# Reading the interface of a minibinder for purine nucleoside phosphorylase

The target, purine nucleoside phosphorylase from Pseudomonadota: MIHPDWPAPETVQALTTTRQGGTSKRPWDRLNLADHVGDDPLTVQENRRYLRRVLSLPSEPVWLRQVHGDEVVETACHIKDPGGENSSSSLMEPPQADASVSREPGRVSAVLTADCLPALFCDRSGSCVAAAHAGWRGLAAGVLERTVQVMGVAPEELLVWLGPAIGPQVFEVGDEVYAAFTEQHAQADDAFAPRPQGRWLADLYHLARIRLSSVGVSAVYGGDRCTFTEADHFYSYRRDGVTGRMATLIWLR

The starting binder, 87 residues long: QRYDSAEEFADAFYRDFAEFMAEYEGTPGFEEALRARLAFYERLLDALAGGDDEDSRDMKSIIRFYRRRTRRLLRELAEAAARSASQ

Predicted complex (target, then binder):
Amino acid sequence: MIHPDWPAPETVQALTTTRQGGTSKRPWDRLNLADHVGDDPLTVQENRRYLRRVLSLPSEPVWLRQVHGDEVVETACHIKDPGGENSSSSLMEPPQADASVSREPGRVSAVLTADCLPALFCDRSGSCVAAAHAGWRGLAAGVLERTVQVMGVAPEELLVWLGPAIGPQVFEVGDEVYAAFTEQHAQADDAFAPRPQGRWLADLYHLARIRLSSVGVSAVYGGDRCTFTEADHFYSYRRDGVTGRMATLIWLR
Amino acid sequence: QRYDSAEEFADAFYRDFAEFMAEYEGTPGFEEALRARLAFYERLLDALAGGDDEDSRDMKSIIRFYRRRTRRLLRELAEAAARSASQ
């Protein structure tokens, strides 16, 4: 488990899982938390139960159907506690979103990744928390800015932690990705390095910092890992194709 | 000056520019170092002017990218100096 090194209030609980632990077999070995990547559903359920027990989670995380967009949901807005112990199984469709905000103790915001950027948000007073999933499409569409907007806290009061994503030394993308960011913010050019034949190395961490700065968030932490190169700790879709997902979690105690 | 591929060229310039920024950004010598780096890129482009194969075109494109970034950084320093002087 990786815990953020950030000056969050003690009531804020946050972490990213690694691939270690759990019961999944190759190619999802061993702690796969995603039920949409071809792993055995019963194994994923066992891994999720294990995670909840080991971390003493106050409820089942609100798992999202992530679509690389910019939608943000409030975990309290569901008719039933989706993924929580109190929820009815008759309405167990995860919300379609790429981020969620929790404002009450005991609600767990969660995102699933294997290279895309997970970002955790809290405010200095511990009044709310959020988790966002930012692949390059969602990042360019403004999922981080939308998360800040939905939290509704003055940006100078926010802390953001950037969890493990694919690193800038290996994240090769095309011209369409470069254009998507640099046409919105000229300074995004600094987050890219040229490769032959119209390809680029992209720094998701730097892009996230630029986007957050544009909406007044300067207290940004983390962003020093690479899911591709640290294969013993992380799943990477770019490296392995069919693979598992880490979870990045945040809740109020 | 010969590289095994445009890929190796891109890797070398990525590392070189990153090391330059780590050493000079925010130092008193940063502006002078940027001007020297701009001159270096100009000399490289002159040295590669005769090449027209795909690797040569890719290499020149990479150098032009870092030249453009270097020029922008110089403009930003000049703009920052002008703002400070008007305070």

The binder's helices 1 and 3 face a target strand running from Phe192 to Pro196. Around it lie the target's helical Asp189 and Asp190, its loop residues Gln169 and Gln197, and a second strand bearing Arg199, Trp200 and Leu201. All structures and outcomes here are computed, with effects judged at the modelled interface rather than measured.

Each mutant is built on, and compared with, the best design so far, called the template. Substitutions always refer to the binder.

## Packing along the target strand

A10V/D58Y/I62Y is predicted to diminish binding sharply. In the template, Ala10 of helix 1 rests on the target's Arg195. On helix 3, Asp58 lies against Pro196 and hydrogen-bonds to the Gln197 backbone, while Ile62 covers Pro194. The mutant cannot be placed reliably on the target. All three side chains grow, so crowding is plausible, but none can be singled out.

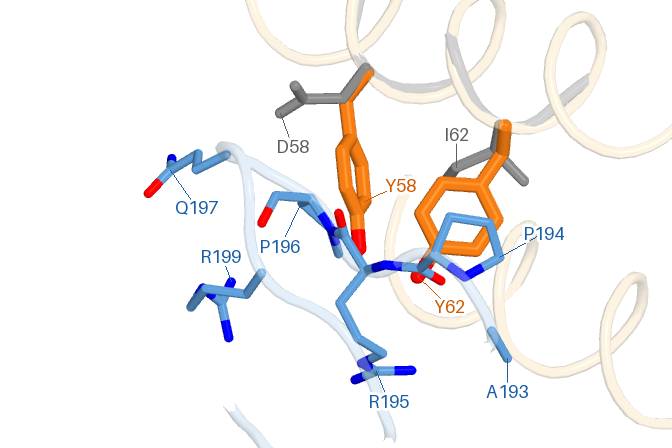
D58Y and I62Y, overlaid on the template's pose near target residues Ala193 to Gln197 and Arg199, with old side chains gray, new ones orange and the target blue. Here and below, any dashes link polar atoms that lie close in one sampled model; the text follows the consensus of the predictions, so the two can differ.

With A10F alone, predicted affinity falls steeply. The ring reaches the target's Pro194 and Pro196 as well as Arg195, but the binder's Glu7 loses its salt bridge to Arg199, and Asp58 comes off Pro196. A large residue here probably wedges the surfaces apart, at a cost its own contacts do not repay.

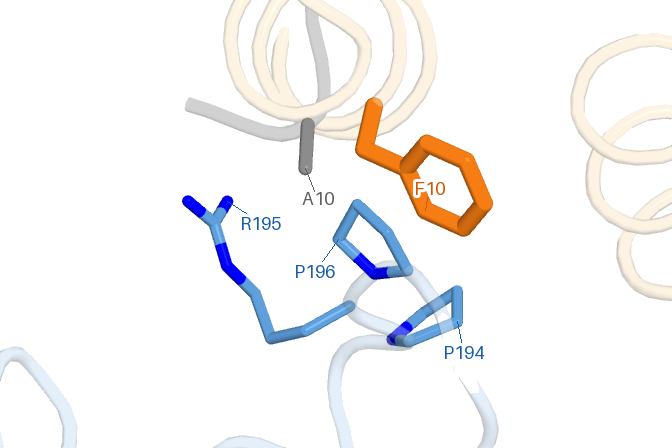
A10F beside the target's Pro194, Arg195 and Pro196.

F65L, on helix 3, is expected to hurt badly. Phe65 packs against the target's Asp189, Pro194 and Trp200, and with leucine no dependable pose emerges. Leucine is still hydrophobic, which suggests that this spot needs the size or flat face of the ring.

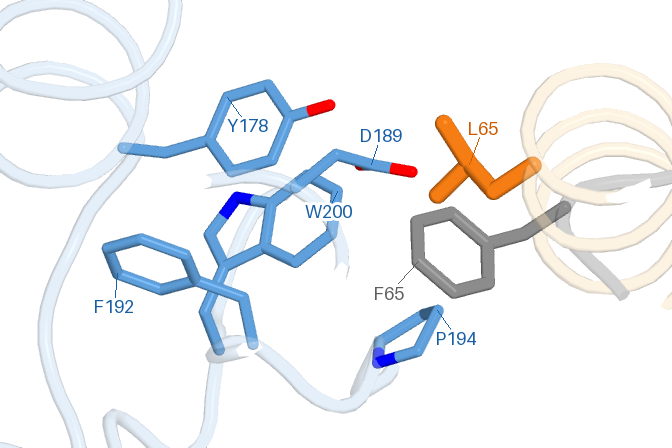
F65L among the target's Tyr178, Asp189, Phe192, Pro194 and Trp200.

## Around the contact face

For A18N/D53G/T70A, predicted affinity rises, and this mutant becomes the template. The positions lie in helix 1, a loop and helix 3, respectively, and none holds a steady target contact before or after. Glycine may ease the loop's turn and alanine favors helices, but the contacts do not explain the gain.

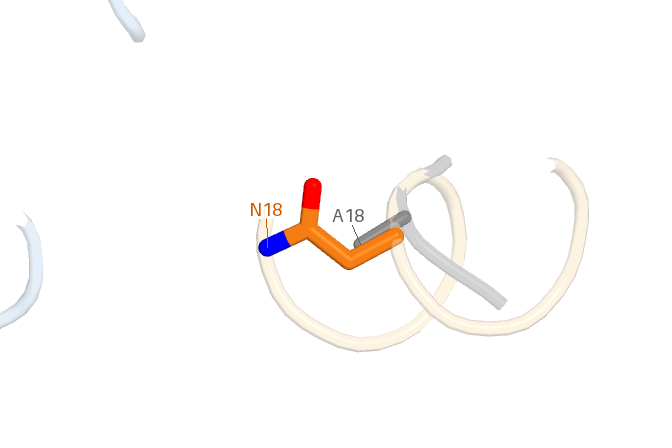
A18N, with no target residue near enough to draw.

F20L, in helix 1, is predicted to boost binding and is also carried forward. Neither side chain touches the target consistently. The effect is presumably indirect, perhaps through how the binder's helices settle together.

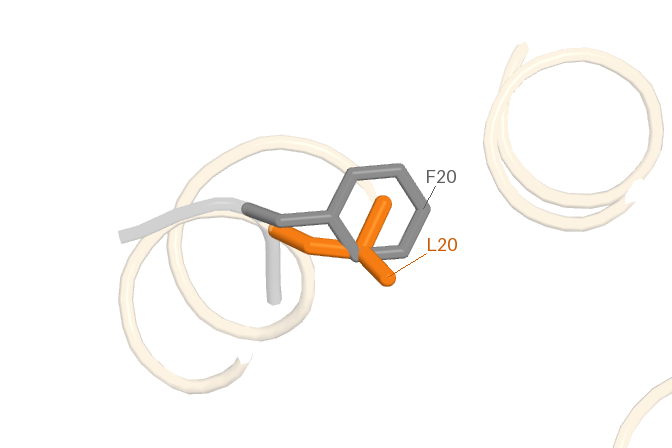
F20L, with no target residue within drawing range.

## Pro194 and the salt bridges

The predicted effect of D11S/I62Q/Y66F is strongly negative. In the template, Asp11 of helix 1 pairs with the target's Arg195, while Ile62 and Tyr66 of helix 3 pack on Pro194. The mutant has no trustworthy pose. Removing a charge, placing a polar amide against proline and dropping a hydroxyl could each contribute.

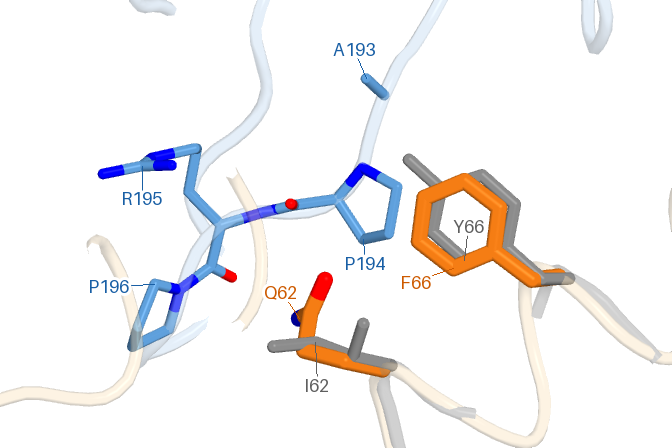
I62Q and Y66F, overlaid on the template's pose beside the target's Ala193 to Pro196.

With D11N/D58N/R72H, predicted affinity decreases greatly. The binder shifts, and Asn11 makes only a hydrogen bond to the target's Arg195. Asn58 leaves Pro196 and Gln197 and just grazes Pro194. On helix 3, His72 trades arginine's salt bridge with Asp190 for a hydrogen bond to the Gly223 backbone.

Elsewhere, the binder's Glu7 and Arg69 lose their salt bridges to Arg199 and Asp189, and Ala10 leaves Arg195. The charges may together hold the binder in register.

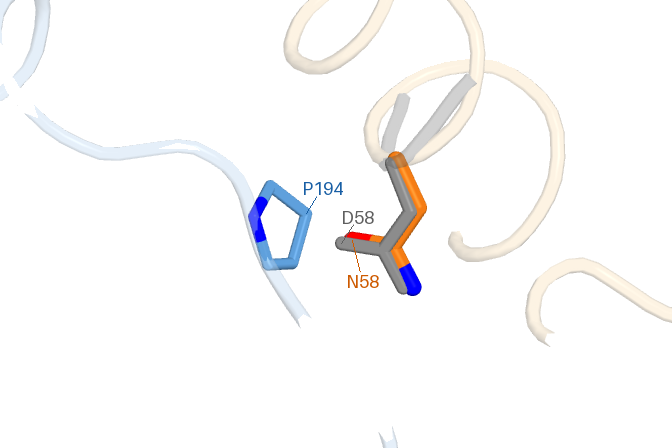
D58N near the target's Pro194, with the earlier binder overlaid on the new pose.

## Tyr14 and the Gln197 loop

Y14Q/E54Y/D58N is expected to hurt. The template's Tyr14, on helix 1, spans the target's Gln169, Ala193 and Leu201, whereas glutamine reaches only Ala193. On helix 3, Tyr54 packs against Gln197 in place of glutamate's hydrogen bond. Asn58 keeps aspartate's contacts this time, so positions 14 and 54 are the likelier causes.

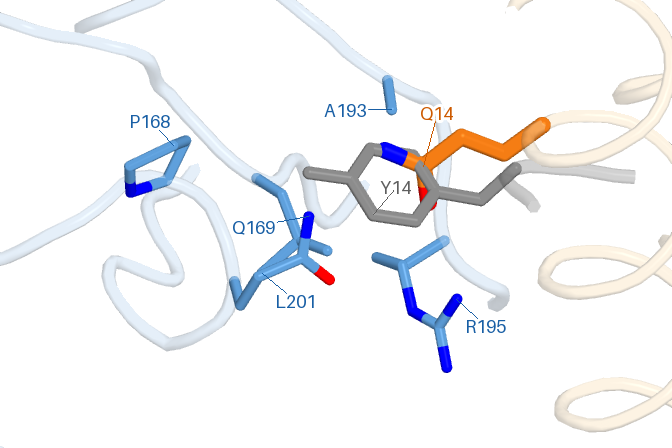
Y14Q with the target's Pro168, Gln169, Ala193, Arg195 and Leu201.

Predicted affinity falls for Y14N/G50D/I62M. Asn14 keeps the target's Ala193 and hydrogen-bonds to the Pro194 backbone, but gives up Gln169 and Leu201. Met62 retains Pro194 and adds Arg195, while loop position 50 has no steady contact either way. Again, a smaller polar residue seems a poor replacement for the tyrosine ring, although it is not tested alone.

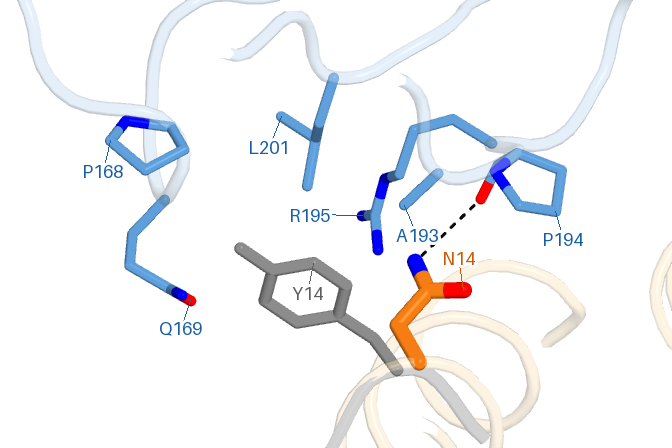
Y14N with the target's Pro168, Gln169, Ala193 to Arg195 and Leu201.

Y14W/E54K/R72E is predicted to diminish binding severely. No reliable pose is found, so the fate of Tyr14's packing and of Glu54's hydrogen bond to the target's Gln197 is unclear. Two charges are reversed, and glutamate at 72 would probably repel Asp190, the arginine's former partner.

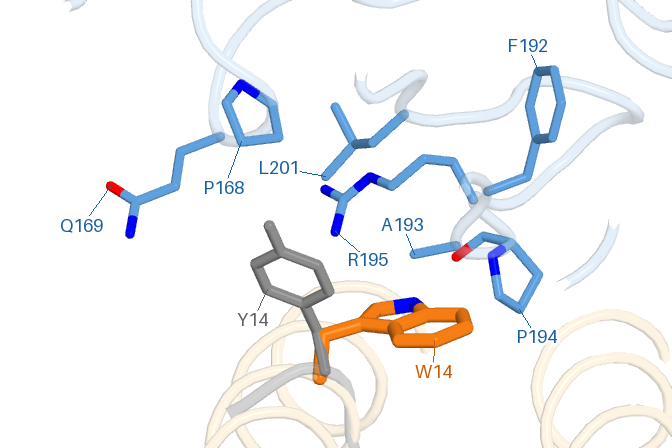
Y14W, overlaid on the template's pose near the target's Pro168, Gln169, Phe192 to Arg195 and Leu201.

For Y14W/E54M/Y66F, the predicted effect is large and negative. Trp14 packs on the target's Ala193 and Pro194 and hydrogen-bonds to the latter's backbone, but misses Gln169 and Leu201. Met54 no longer holds Gln197, Phe66 loses tyrosine's contact with Pro194, and the binder's Arg69 loses its salt bridge to Asp189. Greater hydrophobicity apparently cannot replace a good fit, though the blame cannot be divided.

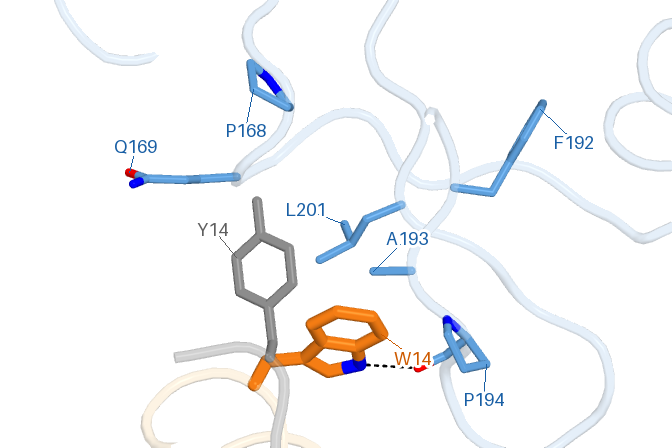
Y14W beside the target's Pro168, Gln169, Phe192 to Pro194 and Leu201.

## Helix 3 and the Asp189 and Asp190 pair

With D58P/F65N/R72Q, predicted affinity decreases drastically, and the model cannot settle on a pose. Proline may distort helix 3 where Asp58 meets the target's Pro196 and Gln197. Asparagine removes the ring that packs on Pro194 and Trp200, and glutamine has no charge to offer Asp190. Given F65L, the lost ring might be enough by itself.

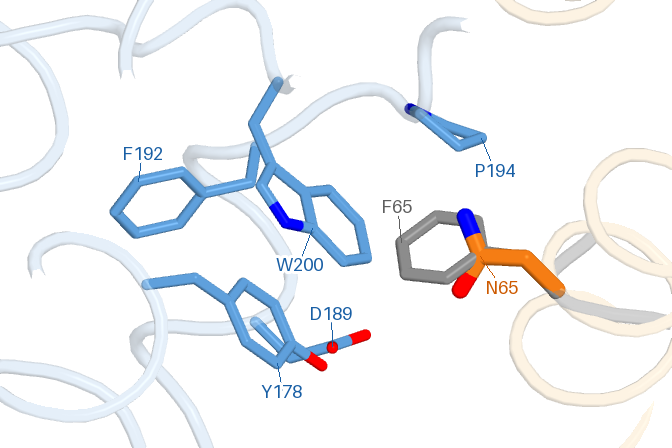
F65N, overlaid on the template's pose among the target's Tyr178, Asp189, Phe192, Pro194 and Trp200.

R69H is expected to hurt. Arg69 forms salt bridges with the target's Asp189 and Asp190 and hydrogen-bonds to the backbones of Asp189 and Phe192. Histidine only packs against and hydrogen-bonds to Asp190. Being shorter and mostly neutral, it probably cannot serve both the acids and the backbone carbonyls.

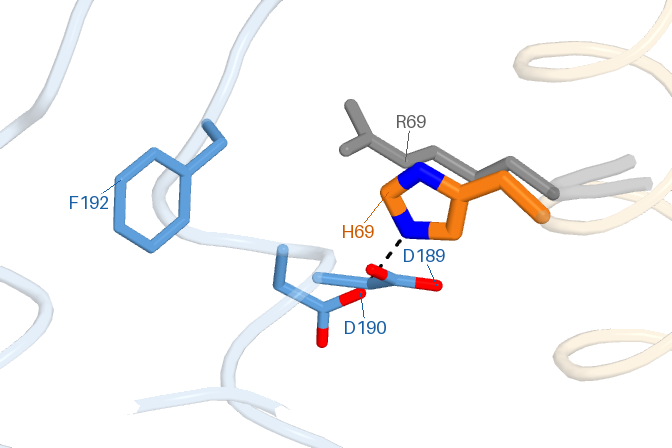
R69H with the target's Asp189, Asp190 and Phe192.

## Helices 1 and 2

With F9L/E23R/E42D, predicted affinity increases, making this the template. Positions 9 and 23 are in helix 1 and position 42 is in helix 2, all without steady target contact in either design. Altered internal packing or surface charge might be responsible, but the contacts give no explanation.

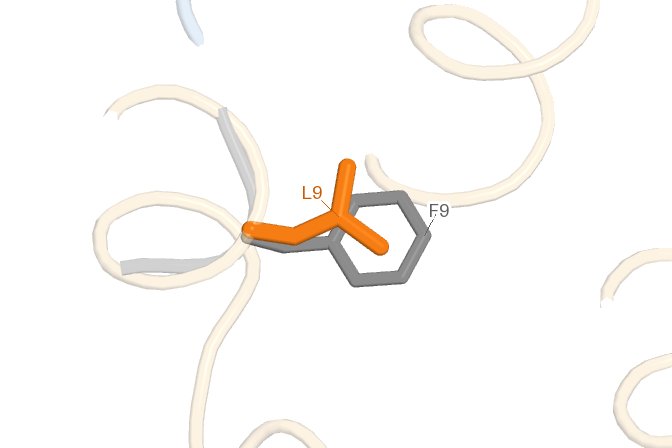
F9L, with no target residue close enough to show.

A6L, near the start of helix 1, is predicted to diminish binding greatly. Leucine packs on the target's Pro196 as alanine does, but the binder's Glu54 loses its hydrogen bond to Gln197. As at position 10, extra bulk seems to disturb a contact elsewhere.

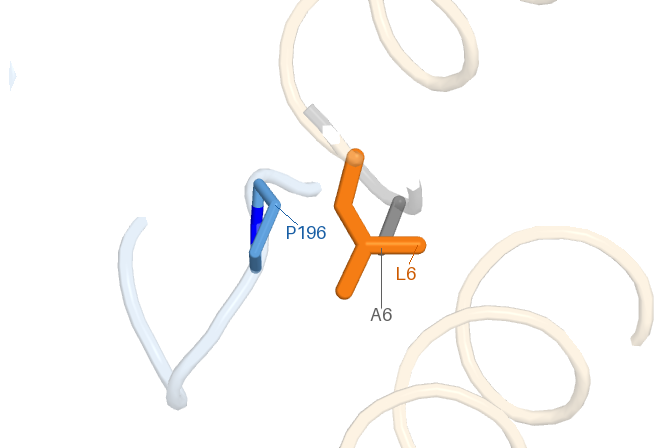
A6L against the target's Pro196.

## The whole interface

The best design combines A18N/D53G/T70A, F20L and F9L/E23R/E42D: QRYDSAEELADAFYRDFNELMARYEGTPGFEEALRARLAFYDRLLDALAGGDGEDSRDMKSIIRFYRRRARRLLRELAEAAARSASQ

Its predicted affinity is far above the starting binder's, and its interface is modelled with confidence. Every original contact residue is retained, and Tyr14 also hydrogen-bonds to the backbone of the target's Pro168.

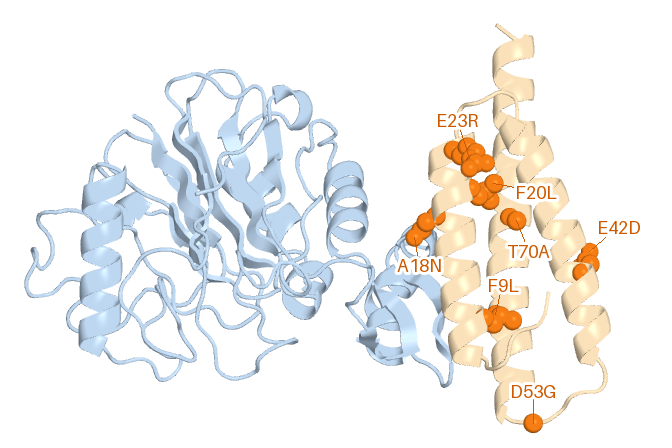
The final complex, with the target pale blue, the binder pale orange and side chains that differ from the start as orange spheres.

The predictions favor small side chains at binder positions 6 and 10, close against the target's Arg195 and Pro196. They also favor phenylalanine at 65, on Pro194 and Trp200, and a long, positive arginine at 69 for Asp189 and Asp190. Single substitutions support each of these preferences.

The evidence for the rest comes from combined mutants or from contacts alone. It points to tyrosine at binder position 14 to span Gln169, Ala193 and Leu201, with Ile62 and Tyr66 covering Pro194. It also supports acidic residues at 7 and 11 facing the target's arginines, hydrogen-bonding Glu54 and Asp58 at Gln197, and Arg72 opposite Asp190.

The modelled outcomes argue against adding bulk along the strand, shrinking the aromatic anchors, and neutralizing or reversing the paired charges. All the predicted gains come from positions without steady target contact, so the favored approach is to preserve this face and tune the scaffold around it.